# A nanobody against the ascorbate-specific PTS system EIIA component

The target was the ascorbate-specific PTS system EIIA component from Bifidobacteriaceae, and the starting design was a nanobody (VHH) of 112 residues. Every structure and outcome described here was computed, and none was measured in a laboratory.

Target sequence: MSYFQPNGMLYVDQVSDWREAVDLVTRPLLDAGTIERGYVDAIKTSIASPGGTYIDLGGGVALAHARPESGVVSTSLSVLRVGKPFLLADDEAHPINTMFCLAAKDSNAHIDLMQSLALLLTDSGKLAALNASSNVDELAAALA

Starting design: EVQLVESGGGLVQAGGSLRLSCVASGITTPRLSMAWYRQPPGNERDWVATINLVNPYYADSVKGRFTVSRDNAKNTLYLQMNSLEPEDTATYYCWDAALDIWGQGTLVTVSS

Computed backbone of the complex, before any changes:
Amino acid sequence: MSYFQPNGMLYVDQVSDWREAVDLVTRPLLDAGTIERGYVDAIKTSIASPGGTYIDLGGGVALAHARPESGVVSTSLSVLRVGKPFLLADDEAHPINTMFCLAAKDSNAHIDLMQSLALLLTDSGKLAALNASSNVDELAAALA
Amino acid sequence: EVQLVESGGGLVQAGGSLRLSCVASGITTPRLSMAWYRQPPGNERDWVATINLVNPYYADSVKGRFTVSRDNAKNTLYLQMNSLEPEDTATYYCWDAALDIWGQGTLVTVSS
């Protein structure tokens, strides 16, 4: 995946809740200036809304994203791997151990990033490696 | 160009059943999360059900009555609606999360 920001691959042992996970995964993009604060706020509002847990893609993987007009400056990607799963929207049905943040400037970039993620999630070997990763180096290797 | 086309709506008496279909054409990528929404007359669009790569999920108002499923070989999303109530009257829309596209909708009317 070619859109990862510097320091855009993160590992933590745990988070206090899903809102902290969003804050952590969006931080590298904010620091790089590829998204604005409004984008972070839009992601949180979307997740908290009815049906907003659609970003749980299965396999413990979630996608934090919102509409680009909410604050996407340039196309960018980050990922947070969490050792102890957290509950998306505090919902027991949605345990998550990996959250991607996807900011797509336009429809073509959005489709390209979503296609790459779909291929990753349907590759059982890569998904298993992702789920077994316990530090940034292992996370990076699983996503290579 | 990818298009989503819903079908299967119609008039049904309370307690009845309907099966909605959403056929996607022009799909060139694996599918991720797909969802059904509904818009009651004069109201906002409400979430009904989602299916991701692993599991279905439902709004509380439809749990136990509605079942979402998909047939990836046919690029089709289904909504089986049982024990229908007048409050289920709405235009039902399918939505593809990866593409952020909606179908045109299919009308379901549940009479008492």

Residues are numbered sequentially along each chain, not by an antibody scheme.

In the starting model, the binder's CDR1 lay along a target helix, with Thr29 against Gln115 and Pro30 and Leu32 against Ala118. CDR2 followed the target's Tyr54 to Gly58 stretch and reached Ala93, His94 and Leu121. CDR3 met the target's Tyr54, His110 and Met114, and its Asp100 formed a salt bridge with Arg67. From the framework, Trp47 covered the target's Pro50 and Gly51.

Each step mutated the working design, the best found up to that point, and was compared with it.

## 1. T50I

The binder's Thr50, in CDR2, rested against the target's Tyr54. Upon T50I, the complex was predicted to form less readily. Isoleucine kept that contact, but the binder's Trp47 lost touch with the target's Pro50. The larger side chain may have shifted its surroundings while gaining nothing itself.

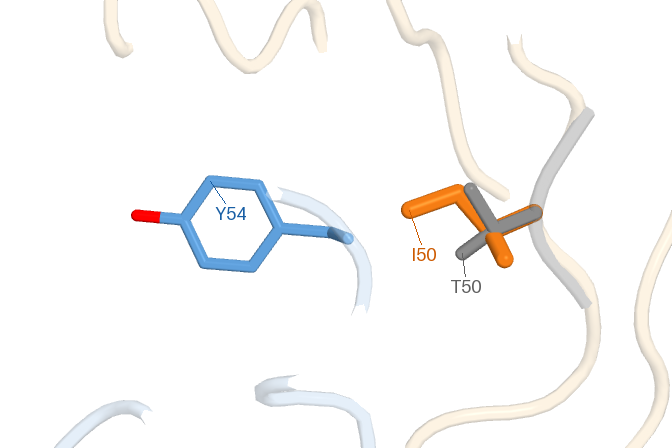
T50I beside the target's Tyr54, with the old side chain in gray, the new one in orange and target residues in blue. Here and below, any dashes link polar atoms that lie close in one sampled model; the text goes by what most predictions agree on, which may be fewer bonds.

## 2. S33W

Ser33, in CDR1, hydrogen-bonded to the backbone of the target's Tyr54. With S33W, the binder appeared in the model to bind less tightly. Tryptophan kept the bond and spread across the target's Tyr54, Ile55, Leu57, Leu63, His65 and Met114. The binder's Leu99 reached the target's Ile111, but its Leu32 came away from Leu57. The indole perhaps crowded the site, so that broader contact did not mean a better fit.

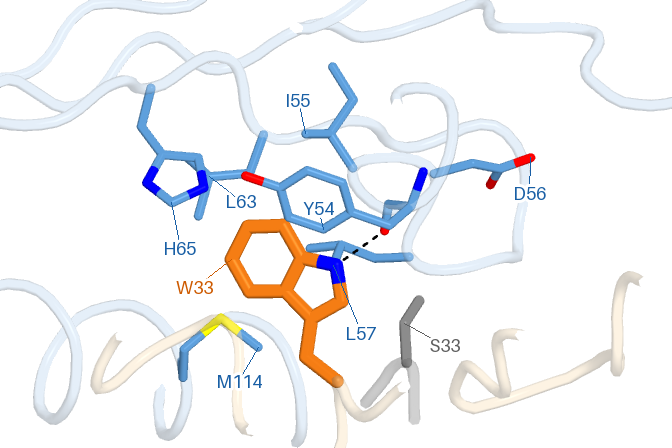
S33W with the target's Tyr54, Ile55, Leu57, Leu63, His65 and Met114.

## 3. P30V

Pro30, in CDR1, sat against the target's helical Ala118. Against the working design, the P30V variant roughly tied on predicted affinity and was not kept. Valine only grazed Ala118, while the binder's Leu99 gained contact with the target's Ile111. Proline's rigid ring seemed dispensable here.

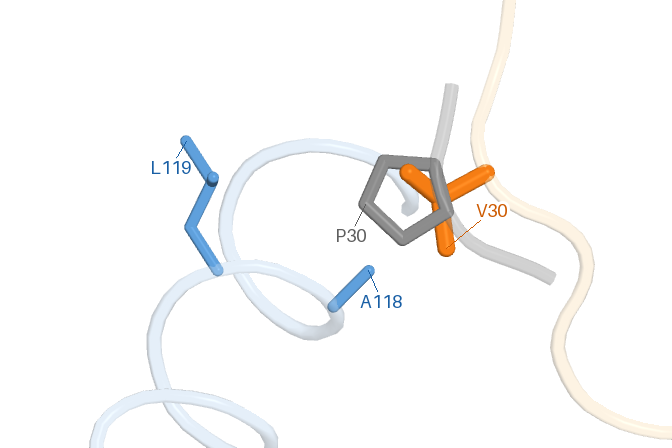
P30V near the target's Ala118 and Leu119.

## 4. N52Y

Asn52, in CDR2, hydrogen-bonded to the backbone of the target's Asp56 and leaned on Leu57. Upon N52Y, the complex was predicted to form far less readily. The model could not place the variant reliably, leaving no contacts to interpret. A long aromatic side chain probably could not reproduce the short amide's bond to the target loop.

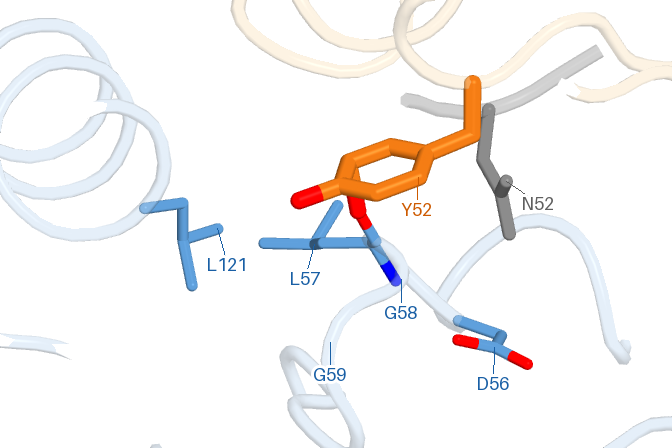
N52Y with the target's Asp56, Leu57, Gly58, Gly59 and Leu121.

## 5. Y57F

The binder's Tyr57, in CDR2, lay against the target's loop residues Ala93 and His94. With Y57F, the binder was expected to bind about as tightly, and tyrosine stayed. Phenylalanine kept both contacts, and the binder's Asn52 gained a further hydrogen bond to the target's Asp56. The tyrosine hydroxyl evidently contributed little.

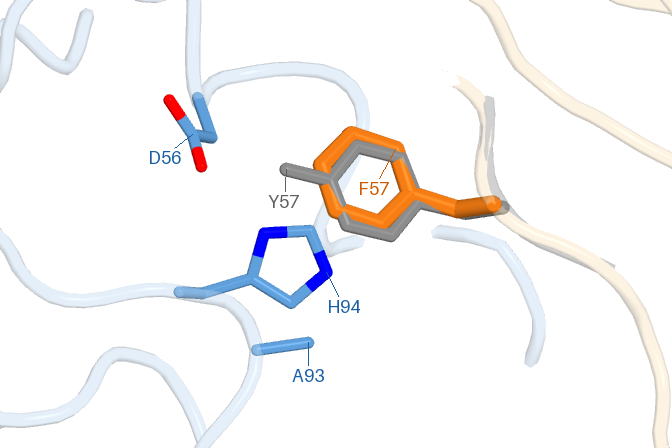
Y57F with the target's Asp56, Ala93 and His94.

## 6. N52V+W95Y

This step replaced both Asn52, bonded to the target's Asp56 backbone, and the CDR3 residue Trp95, which touched the target's Tyr54. The N52V+W95Y variant lost heavily to the working design on predicted affinity. Its position on the target was uncertain. Valine has no side-chain hydrogen-bonding group and tyrosine offers less surface than tryptophan, so either mutation could have been responsible.

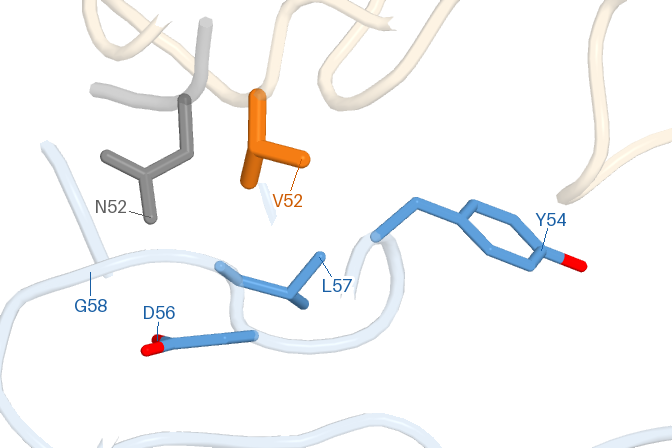
N52V with the target's Tyr54, Asp56, Leu57 and Gly58.

## 7. L53W+Y57Q

In CDR2, Leu53 met the target's Leu121, and Tyr57 met Ala93 and His94. Upon L53W+Y57Q, the complex was computed to form much less readily. No dependable binding mode emerged. Added bulk at position 53 and the missing ring at 57 were both plausible causes, and this step could not separate them.

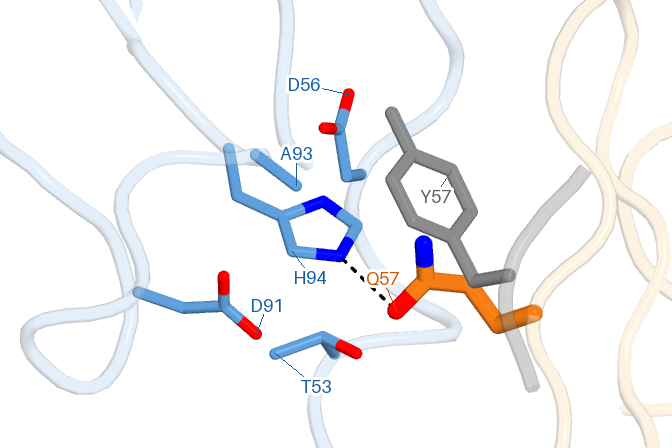
Y57Q with the target's Thr53, Asp56, Asp91, Ala93 and His94.

## 8. P30V+A98S

Pro30 touched the target's Ala118, while Ala98, in CDR3, touched Met114 and hydrogen-bonded through its backbone to His110. With P30V+A98S, the binder was predicted to bind more tightly, and this became the working design.

Val30 lay against Ala118 and made a backbone hydrogen bond to the target's Gln115, something the freed amide NH of a former proline could allow. Ser98 only brushed His110 and Met114, and the binder's Ser33 settled against the target's Tyr54. P30V alone had tied and A98S was never tried alone, so the gain could be assigned only to the pair.

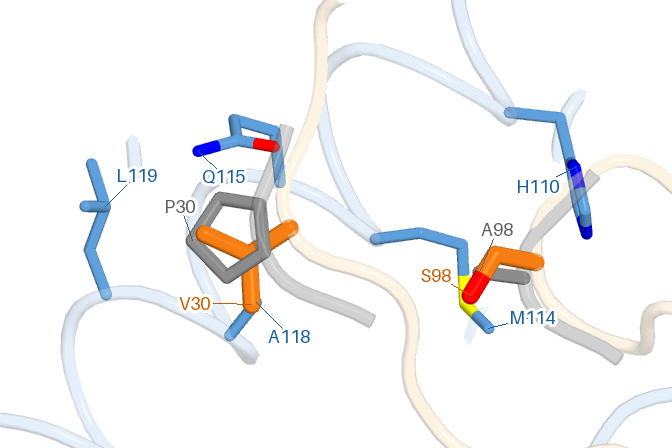
P30V+A98S with the target's His110, Met114, Gln115, Ala118 and Leu119.

## 9. S98M

The newly installed Ser98 made only glancing contact with the target's His110 and Met114. The S98M variant beat the working design on predicted affinity and replaced it. Methionine reached the target's Tyr54, Leu57, His65 and Met114 and restored the backbone hydrogen bond to His110, although the binder's Ser33 no longer pressed against Tyr54. A long, flexible, nonpolar side chain probably filled a largely hydrophobic space that alanine and serine had left open.

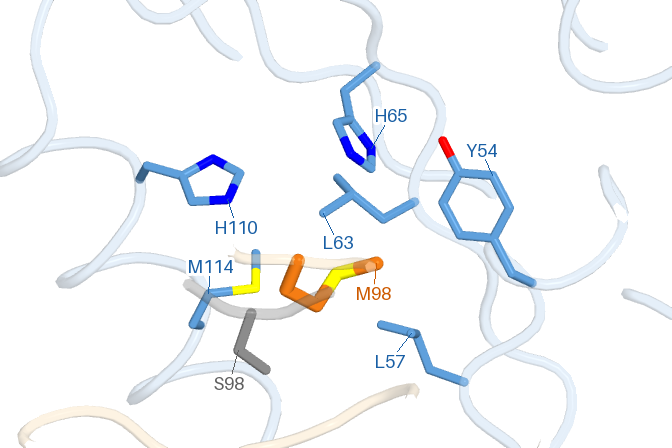
S98M with the target's Tyr54, Leu57, Leu63, His65, His110 and Met114.

## 10. S33N+Y57N

Ser33 bonded to the target's Tyr54 backbone, and the binder's Tyr57 lay against Ala93 and His94, now also hydrogen-bonding to Asp56. Upon S33N+Y57N, the complex was predicted to form far less readily. Asn33 bonded to the target's backbone at Tyr54 and Asp56 and touched Leu57, but Asn57 scarcely reached His94. The salt bridge from the binder's Asp100 to Arg67 also disappeared. These losses may have outweighed the added bond, though neither mutation could be singled out.

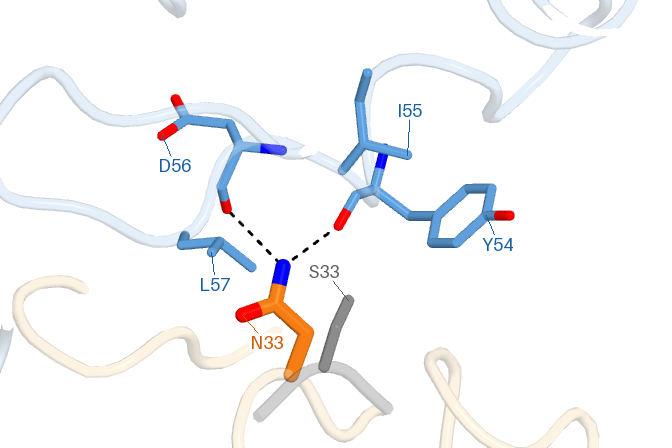
S33N with the target's Tyr54, Ile55, Asp56 and Leu57.

## 11. L53F

The binder's Leu53 rested on the target's helical Leu121. With L53F, the binder appeared in the model to bind less tightly. Phenylalanine touched Leu121 and Thr122, and its backbone hydrogen-bonded to that of the target's Leu57. These added contacts did not explain the decline, although both this result and step 7 were consistent with a site ill suited to aromatic bulk.

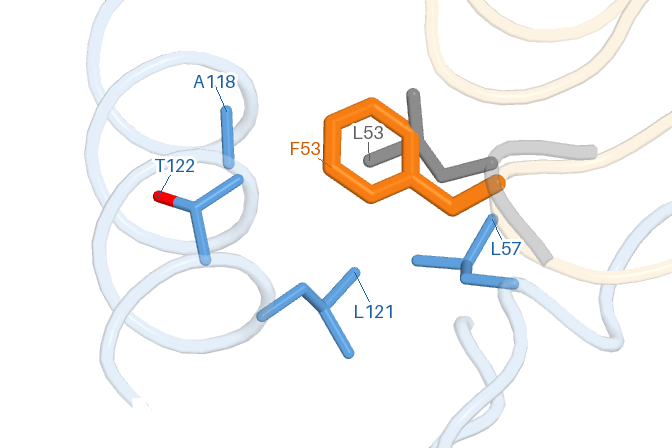
L53F with the target's Leu57, Ala118, Leu121 and Thr122.

## 12. N52I

Asn52 still held the target's Asp56 backbone and touched Leu57. Against the working design, the N52I variant lost by a wide margin on predicted affinity. The model found no convincing placement for it. Isoleucine is near asparagine in size, which suggested that polarity and shape mattered as well as volume.

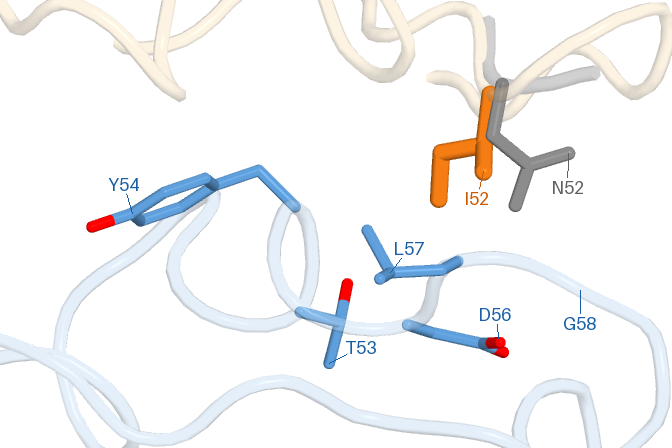
N52I with the target's Thr53, Tyr54, Asp56, Leu57 and Gly58.

## 13. N52H

Histidine, a polar ring, next replaced the same Asn52 beside the target's Asp56 and Leu57. Upon N52H, the complex was expected to form far less readily. The docking was again unreliable. Since histidine can form hydrogen bonds, the site probably required asparagine's particular reach and geometry.

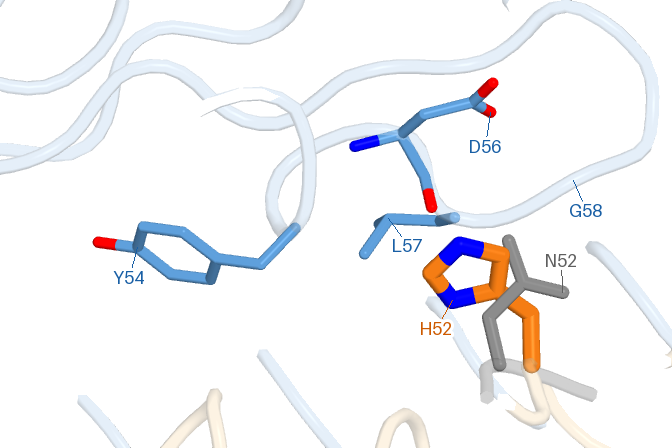
N52H with the target's Tyr54, Asp56, Leu57 and Gly58.

## 14. A97G

Ala97, in CDR3, placed its methyl group against the target's Tyr54. With A97G, the binder was predicted to bind more tightly, and the mutation entered the working design. Glycine only skimmed the target's Tyr54 and His65, while the binder's Ser33 regained its close contact with Tyr54. Removing the methyl may have relieved crowding or let the loop bend more comfortably beside Met98.

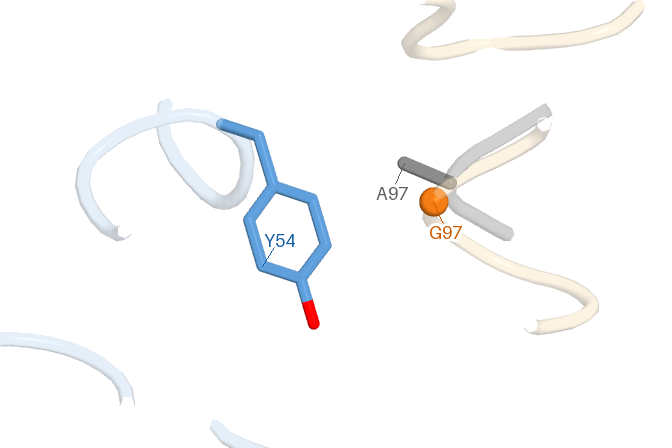
A97G beside the target's Tyr54.

## 15. Y57W

The binder's Tyr57 lay against the target's Ala93 and His94. The Y57W variant drew about level with the working design on predicted affinity and was not adopted. Tryptophan traded Ala93 for contact with the target's Asp56, while keeping His94 and hydrogen-bonding to it. Like step 5, this suggested that different aromatic rings served about equally well.

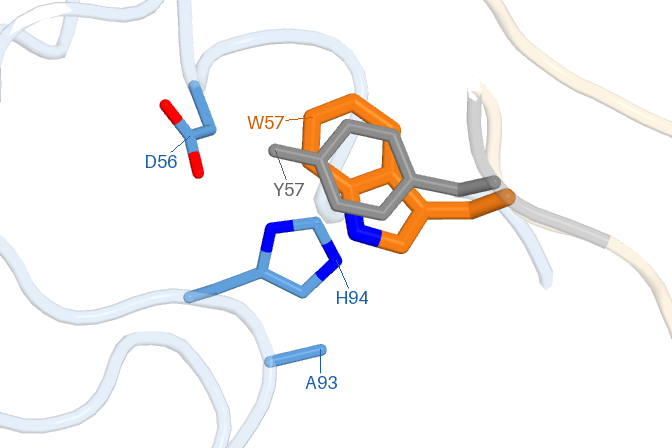
Y57W with the target's Asp56, Ala93 and His94.

## The final design

The best design came from step 14 and differed from the start by P30V+A97G+A98M. It was predicted to bind far better than the starting design, and its interface was modelled with confidence.

Final design: EVQLVESGGGLVQAGGSLRLSCVASGITTVRLSMAWYRQPPGNERDWVATINLVNPYYADSVKGRFTVSRDNAKNTLYLQMNSLEPEDTATYYCWDGMLDIWGQGTLVTVSS

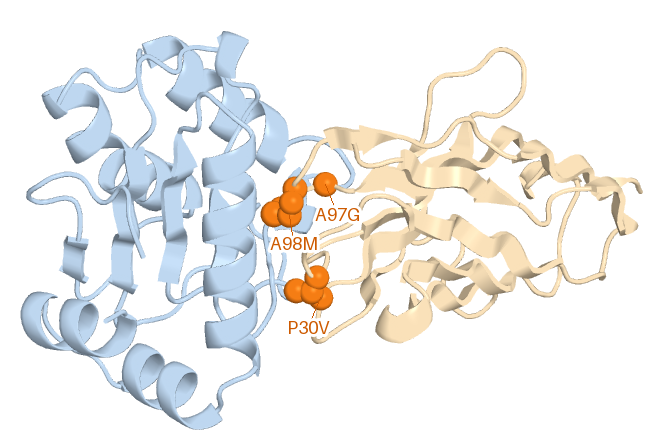
The whole final complex, with the target in pale blue, the binder in pale orange and side chains that differ from the start as orange spheres.

## What this target wants from a binder

The predictions favored a binder that surrounded the target's Tyr54 and Leu57 and bonded to the nearby backbone. Asn52 was the most demanding binder position tested: every variant lacking it fared far worse. Ser33 supplied another bond to that backbone, and Thr50 suited the edge of Tyr54 better than isoleucine.

In CDR3, the predictions favored flexible, nonpolar methionine at 98, reaching the target's Tyr54, Leu57, His65 and Met114, with glycine beside it at 97. In CDR2, they favored leucine at 53 against the target's Leu121 and accepted any of the aromatic rings tried at 57 against His94. Position 30 tolerated proline or valine and made no close contact in the final model.

The binder's Thr29, Leu32, Trp47, Val54, Trp95 and Asp100 completed the interface, with Leu32 against the target's Leu57, Met114, Leu117 and Ala118, and Asp100 paired with Arg67. None was varied alone, so their preferences remained open.

The predictions argued against replacing Asn52, against bulky aromatics at 33 or 53 and, less certainly, against exchanging the ring at 57 for an amide. Extra contacts were no guarantee of a gain: added bulk helped at 98, whereas next door at 97 the modelled improvement came from taking a side chain away.